# A minibinder against a YbhB/YbcL family protein

## The starting design

We begin with a 79-residue minibinder, three helices with a loop after the first, set against a Raf kinase inhibitor-like protein of the YbhB/YbcL family from Bacillota. None of these binders has been made or tested, so every structure and binding effect is a prediction.

The target sequence: MTRAETITVTSPAFEAGGPIPVQYTGKEEDISPPLHLSDVSDHGVSLVVIMDDASHPLFKNFNHWVMWNIPPGEQIPENITHGATVSTPDGAVQGMGYGQNRYKGPNPPAFMREAHHYIFHVYVLDCMLELAPHSRKKNVLEAMDGHIIQYGSVTGLWSNAYLK

The starting binder: MLSEAEFEAELEAELSRRFIALQLDLMRQAFGSGDVEIDFDDDDPFSRRQSDPAARATFDRAVARLDREYERELRRLRQ

Modelled complex:
């Protein structure tokens, strides 16, 4: 048996468990952060990225971003363009995360006082997914069931207390 | 018996909980449909009506107003 069930996910923009820089939040440009991957299997056909707020006071694992059919590789660039169909990464599709086809970063209102944990989940699949652009995280999870060959994640934090 | 600092912290926590509940009411008003309950295990509670940009914009403005009201009440509490 191989040890290829996991991948290592990092971001050059923040340390694991550390603060997400403000440009990747709704307080500024709200662009997607870059992700770096290692140990991606040669058998990987596509990647899925799901970004959730694991600390939302009302909803378990509140989805901020879902993207699938990402070409397998060691990097996902920052600032993925808005919209369902993206040219970089080529062939990737952004679904309906936080009600929109795009990354939506941390932007809690002031009355959500505690730091939130934002988890970037990355899945390596043995297939491409055939899903409509209005698909949501739930649809992606169902479609990739039985096709996941590797998984990894990185967590960043955001609190409004980080604002100057 | 709570210390003064602990009592003040509890009042602020209660204010936060009240405003979180008010946001849930706004979500029900903007995206709910009669008897439909929001599933707290659902990862995207806006999905039922999120294709309507006007509803989303109205909700976003309402939450921004709620956030300003929270800040005003928090300042009063800390005086």
């Amino acid at each position: 048996m191989t040890r290829a069930e996991t991948i290592t996910v990092t971001s050059p923009a923040f340390e694991a468990g550390g603060p997400i820089p403000v440009q990747y939040t709704g307080k500024e440009e709200d662009i997607s952060p870059p992700l770096h991957l290692s140990d991606v299997s040669d058998h990987g056909v596509s990647l899925v990225v799901i970004m959730d707020d694991a600390s939302h006071p009302l909803f378990k694992n509140f989805n901020h971003w879902v993207m699938w059919n990402i070409p397998p590789g060691e990097q996902i660039p920052e600032n993925i363009t808005h919209g369902a169909t993206v040219s970089t990464p080529d062939g990737a599709v952004q679904g309906m995360g936080y009600g929109q086809n795009r990354y939506k970063g941390p932007n809690p209102p002031a009355f959500m006082r505690e730091a939130h944990h934002y988890i970037f989940h990355v899945y390596v699949l043995d297939c491409m997914l055939e899903l409509a652009p209005h698909s949501r995280k739930k649809n992606v999870l169902e479609a990739m069931d039985g096709h996941i060959i590797q998984y990894g994640s990185v967590t960043g934090l955001w609190s409004n207390a980080y604002l100057k | 018996m709570l210390s003064e600092a602990e009592f003040e912290a509890e009042l602020e926590a209660e204010l936060s909980r009240r405003f979180i509940a008010l946001q849930l009411d706004l979500m029900r008003q903007a995206f709910g449909s009669g008897d439909v309950e929001i599933d707290f295990d659902d990862d995207d509670p806006f999905s039922r009506r999120q294709s309507d940009p006007a509803a989303r914009a109205t909700f976003d403005r309402a939450v921004a107003r709620l956030d300003r009201e929270y800040e005003r009440e928090l300042r009063r509490l800390r005086q």

Binder helices 1 and 3 meet around the target's Phe111, in a loop running from Pro109 to Arg113. The binder's loop lies along the target's Leu58, Phe59 and Lys60. Helix 2 rests on target Phe62 and Tyr98, near the positive charges of Arg136 and Lys137.

This design is our first baseline. Each mutant changes binder residues in the baseline, and replaces it only if it is predicted to do better.

## Helix 2 and the contacts around it

Computationally, the binder carrying Asp43Phe binds less favorably than the baseline. Asp43 forms a salt bridge with the target's Lys137 and a backbone hydrogen bond with its Asn63. With phenylalanine, the binder has no reliable placement on the target. A bulky, uncharged ring may be a poor fit for this polar spot.

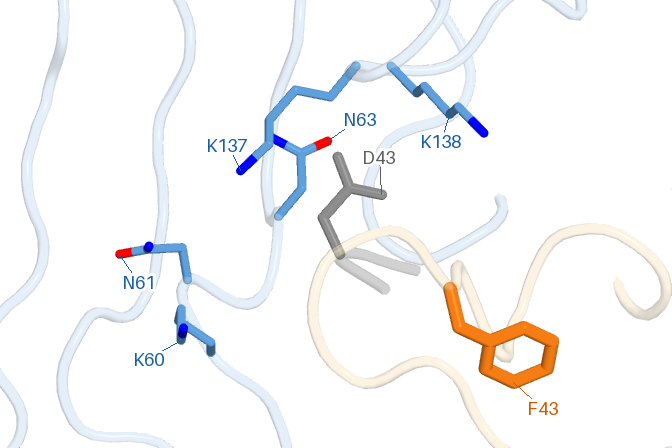
Asp43Phe, laid onto the earlier pose near target Asn63 and Lys137, with the old side chain gray, the new one orange and target residues blue. Throughout, dashed lines are the polar contacts of just the one model drawn; the text counts only contacts that most of the models share.

Phe46Tyr with Leu66Gln: a worse binder, by prediction. In the baseline, Phe46 rests against target Phe62 and Tyr98, and Leu66 against target Phe111. This mutant also fails to settle into a trustworthy pose. Both changes put polar groups into hydrophobic contacts, and either could be responsible.

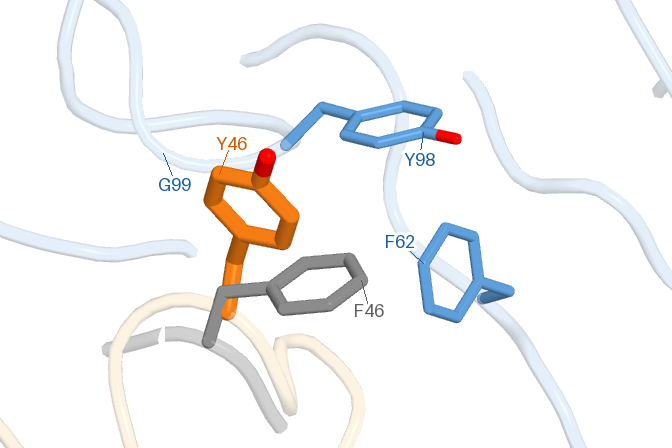
Phe46Tyr beside target Phe62, Tyr98 and Gly99.

## Helix 1 and the loop

In our calculations, Gln23His is predicted to strengthen binding. Histidine keeps glutamine's contact with target Phe111, and the neighboring binder Leu24 now reaches target Leu58. A flat ring may sit better than a flexible amide in these hydrophobic surroundings. This mutant becomes the baseline.

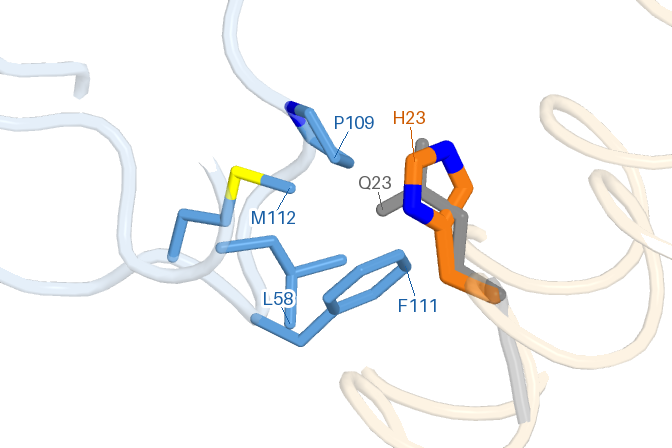
Gln23His among target Leu58, Pro109, Phe111 and Met112.

The binder carrying Phe40Tyr is computed to bind less well than the baseline. Phe40 lies against target Leu58 and Phe59. Tyrosine keeps Leu58 and shows a backbone hydrogen bond with target Lys60, but lets go of Phe59. The added hydroxyl may shift the ring unfavorably, and we keep phenylalanine.

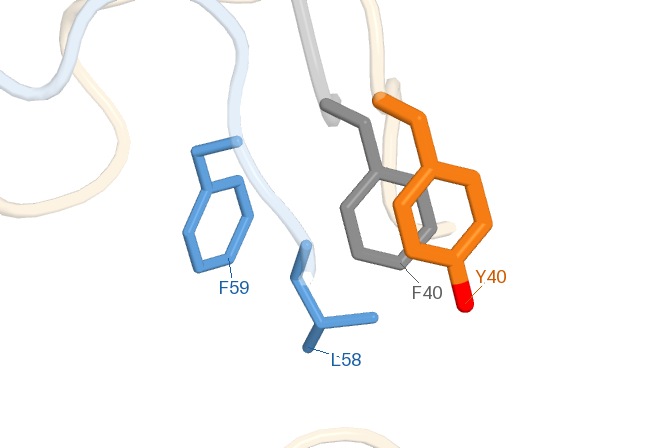
Phe40Tyr next to target Leu58 and Phe59.

Glu12Leu: weaker predicted binding. Glutamate and leucine both only graze the target's Arg113, so the contacts offer no clear explanation. Losing a negative charge near an arginine is one possibility. Glu12 stays.

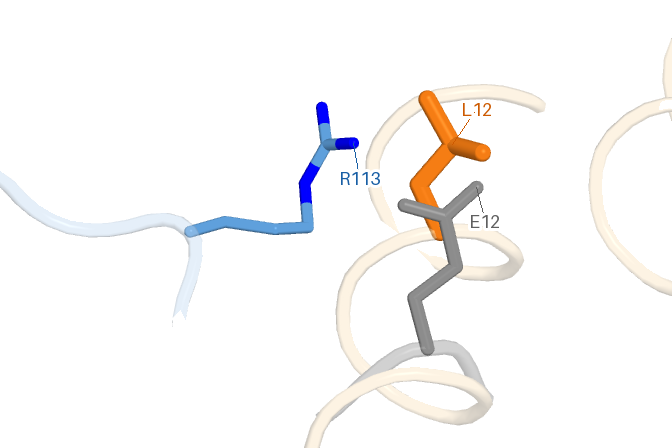
Glu12Leu near target Arg113.

## Along helix 2

Pro45Trp is predicted to improve binding. Proline touches target Phe59 and Phe62, whereas tryptophan concentrates on Phe59, and the binder's pose shifts. In helix 1, Ser16 loses its hydrogen bond to the target's Phe111 backbone and its contact with Arg113, and His23 leaves Phe111. In exchange, binder Glu12 meets Arg113, Leu15 meets Phe111, and Phe19 reaches target Pro57.

The gain could come from the broad indole ring, from the reseated helix, or from both. We carry Trp45 forward alongside His23.

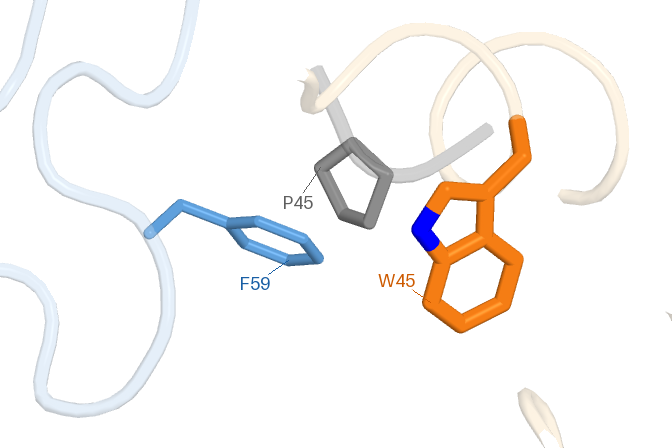
Pro45Trp beside target Phe59, with the old binder laid onto the new pose.

Computationally, the Gln50Leu mutant compares unfavorably with this new baseline. Glutamine only brushes target Tyr98 and Gly99, while leucine makes real contact with Tyr98. But helix 1 slips back: Ser16 and His23 regain their earlier contacts, and the new ones from Glu12, Leu15 and Phe19 disappear. A local gain seems to be paid for across the interface, so Gln50 remains.

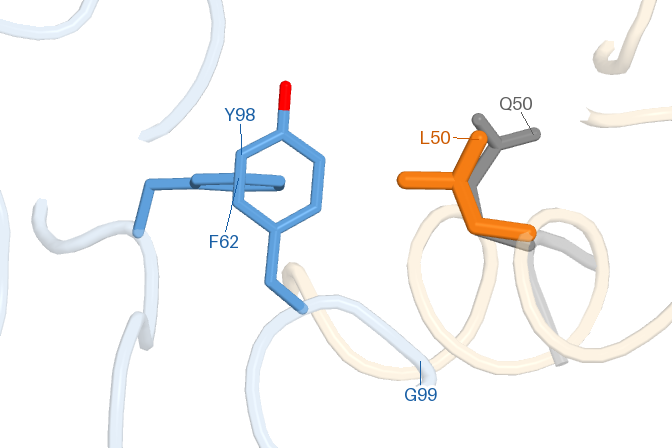
Gln50Leu near target Phe62, Tyr98 and Gly99.

## Around the target's Phe111 and Gln100

Phe19Leu with Asp42Leu: a far worse binder in the prediction. Phe19 nestles among target Pro57, Pro109, Phe111 and Met112, and leucine retains only Phe111. Leu42 leans on target Phe59, which aspartate hardly reaches, and binder Glu12 gains hydrogen bonds to the target backbone. Meanwhile, binder Phe40 loses its hold on target Leu58 and Lys60, and His23 leaves target His56. The smaller residue at 19 is a plausible culprit, but this pair cannot separate the two changes.

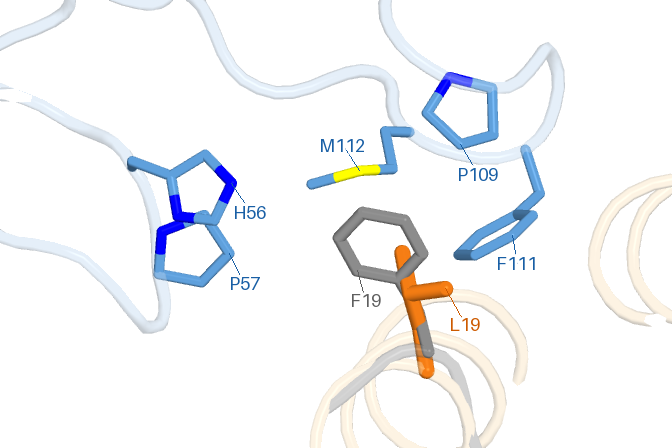
Phe19Leu among target His56, Pro57, Pro109, Phe111 and Met112.

Tyr70Lys is predicted to leave binding about the same. Tyrosine covers target Ala110 and Phe111. Lysine gives up Ala110, but stays against Phe111 and hydrogen-bonds to its backbone, as binder Asp67 now does too. Among other shifts, Asp43 loses its salt bridge with target Lys137. Gains and losses appear to cancel, and the baseline keeps Tyr70.

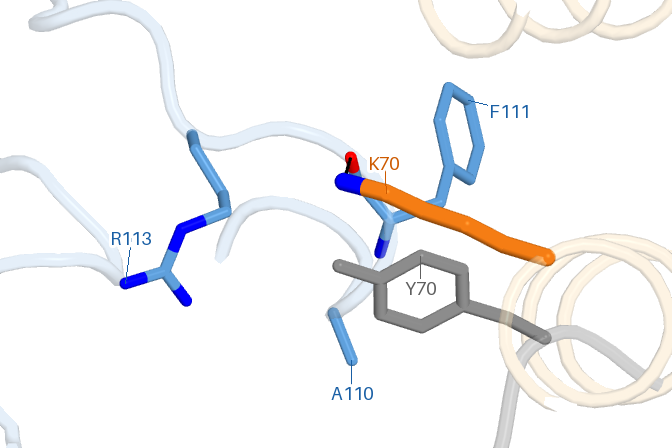
Tyr70Lys beside target Ala110, Phe111 and Arg113.

The binder carrying Arg56Glu is modelled as binding far less favorably than the baseline. Arginine reaches the target's Gln100, while the shorter, oppositely charged glutamate finds no lasting partner. Distant contacts go too, including binder Phe19 with target Pro57 and binder Asp44 with target Lys138. That suggests Arg56, which we keep, helps steady the whole pose.

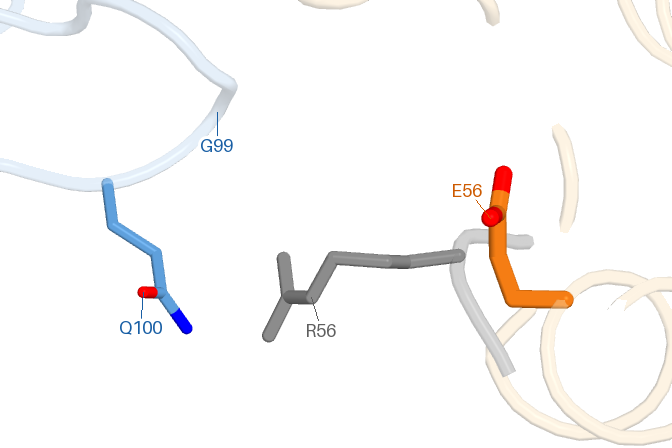
Arg56Glu near target Gly99 and Gln100.

## The loop and the helices on either side

Phe40Lys with Asp43Leu: a predicted loss of binding strength. Lysine preserves position 40's contact with target Leu58 and its backbone hydrogen bond with Lys60. Leucine, like Asp43 in this baseline, touches target Phe59 and Phe62, but it loses the hydrogen bond to Asn63 and the salt bridge with Lys137.

Together with Asp43Phe, this hints that position 43 prefers a small polar group. Still, a new positive charge near target Lys60 could also contribute. Neither change is retained.

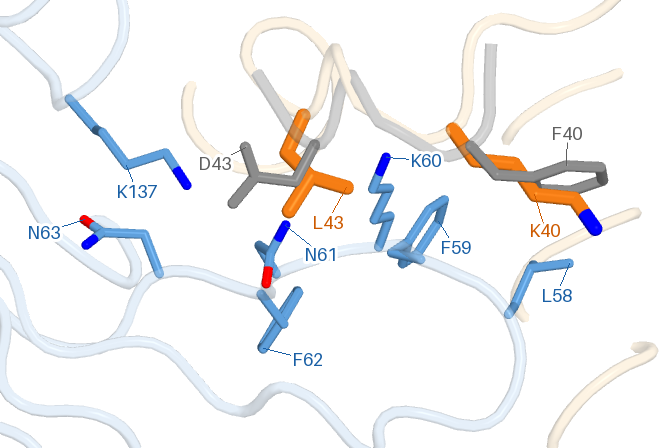
Phe40Lys and Asp43Leu along target Leu58 to Asn63, with Lys137 nearby.

In our calculations, Phe46Arg is predicted to weaken binding sharply. Phe46 now lies against target Phe59 and Phe62. Arginine keeps Phe62, reaches Tyr98 and hydrogen-bonds to the target backbone at Asn63 and Gly97, but abandons Phe59. Binder Phe19 and His23 also lose contacts. The new hydrogen bonds apparently cannot repay the cost of replacing an aromatic ring with a charge here, so Phe46 stays.

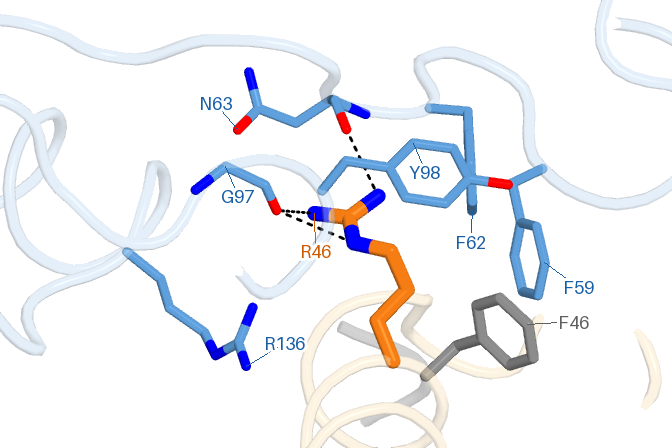
Phe46Arg among target Phe59, Phe62, Asn63, Gly97, Tyr98 and Arg136.

Computationally, the binder carrying Ile20Val and Val63Ala falls short of the baseline. Valine at 20 still touches target Pro57, but alanine at 63 no longer holds target Pro109. Both changes trim hydrophobic surface, and although the visible loss is at 63, either may matter. We keep neither.

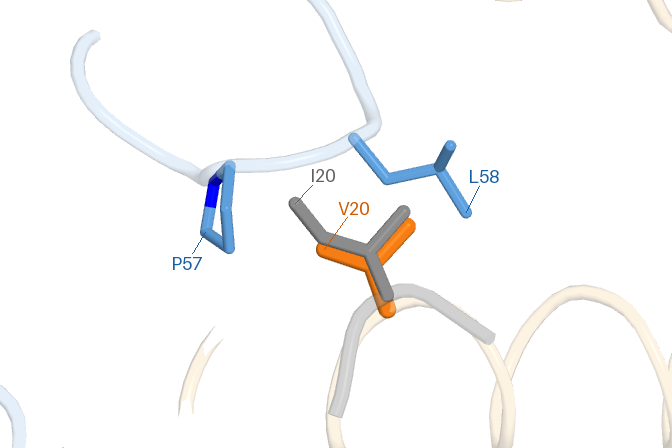
Ile20Val beside target Pro57 and Leu58.

Phe40Pro with Ser47Gln: a better binder, by prediction. Proline gives up target Leu58, but keeps the backbone hydrogen bond with Lys60 and also rests against that residue. Binder Ile38 takes up contact with target Leu58 and Phe59. At 47, serine only skims the surface, whereas glutamine reaches target Phe62 and hydrogen-bonds to the backbone of Asn63 and Tyr98.

Proline may stiffen the loop while glutamine adds a polar anchor, though we cannot divide the credit. Notice that the salt bridge from binder Asp43 to target Lys137 is lost, so it seems dispensable. Both changes join the baseline.

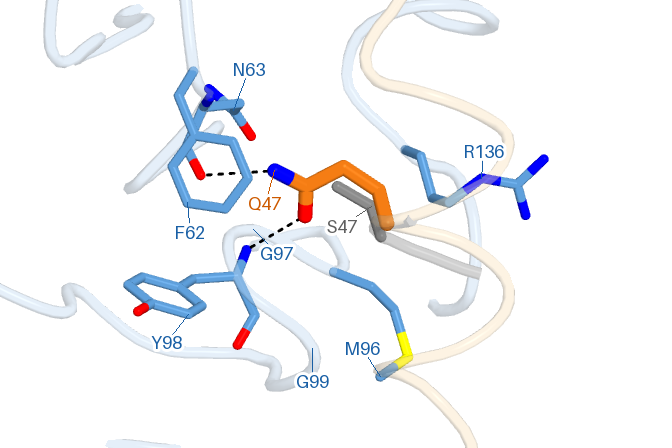
Ser47Gln among target Phe62, Asn63, Gly97, Tyr98 and Arg136.

## Position 19 in helix 1

Phe19Tyr is predicted to make little difference to binding. Tyrosine touches the same target residues as phenylalanine: Pro57, Pro109, Phe111 and Met112. The ring seems to do the work, with the hydroxyl merely tolerated. The baseline keeps Phe19.

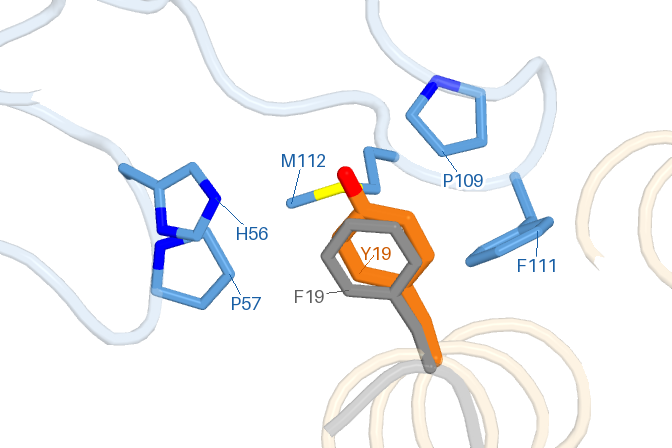
Phe19Tyr among target His56, Pro57, Pro109, Phe111 and Met112.

The binder carrying Phe19Ala is computed to bind more weakly than the baseline. Like leucine earlier, alanine touches only target Phe111. Helix 1 rearranges, with Ser16, Ile20 and His23 engaging Phe111 while Glu12 and Leu15 lose their contacts. This single change supports the idea that an aromatic ring at 19 bridges the target's two loops, and Phe19 stays.

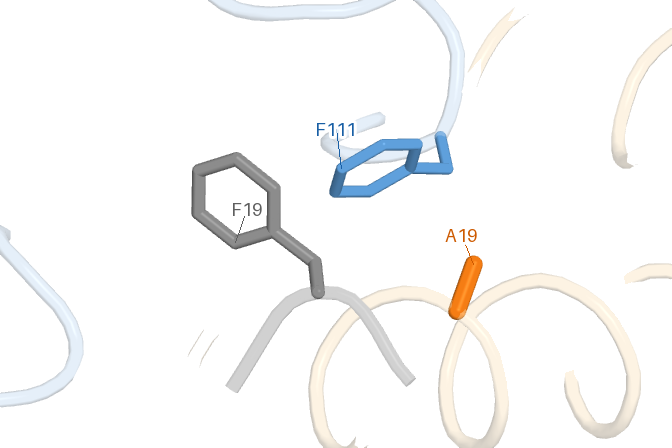
Phe19Ala beside target Phe111, with the old binder laid onto the new pose.

## The whole interface

The best design carries Gln23His, Phe40Pro, Pro45Trp and Ser47Gln. It is predicted to bind far better than the starting design, with a confidently modelled interface.

Its sequence: MLSEAEFEAELEAELSRRFIALHLDLMRQAFGSGDVEIDPDDDDWFQRRQSDPAARATFDRAVARLDREYERELRRLRQ

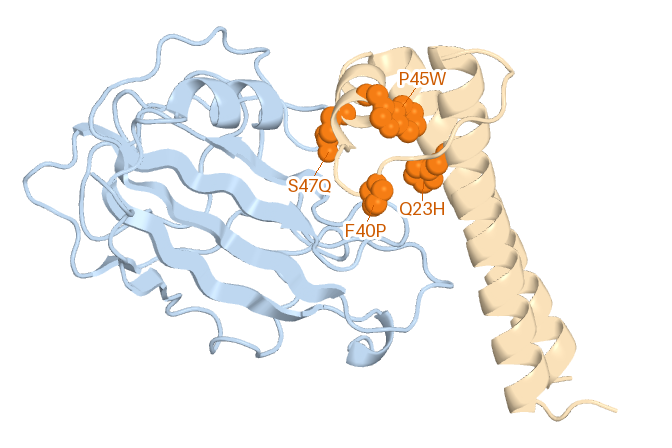
The final complex, with the target pale blue, the binder pale orange and the side chains that differ from the start shown as orange spheres.

So what does this target want? The predictions favor hydrophobic cover on two patches. Around target Phe111, that means phenylalanine or tyrosine at binder position 19, supported by Leu15, Val63 and Leu66, with either tyrosine or lysine at 70. Along target Leu58, Phe59 and Phe62, it means aromatic rings at binder positions 45 and 46, with Ile20, His23 and Ile38 alongside.

They also favor polar groups that meet the target's backbone: binder Asp43 and Gln47 at Asn63, Arg56 at Gly99, and Asp67 at Ala110. Pro40, tested only together with Gln47, holds a backbone hydrogen bond with target Lys60. Binder Asp41 and Asp44 answer the charges of target Lys60 and Arg136.

The predictions argue against shrinking the ring at 19, putting arginine at 46, reversing the charge at 56, or placing hydrophobic residues at 12, 43 or 50. An extra contact appears to be worth having only when the rest of the binder stays well seated.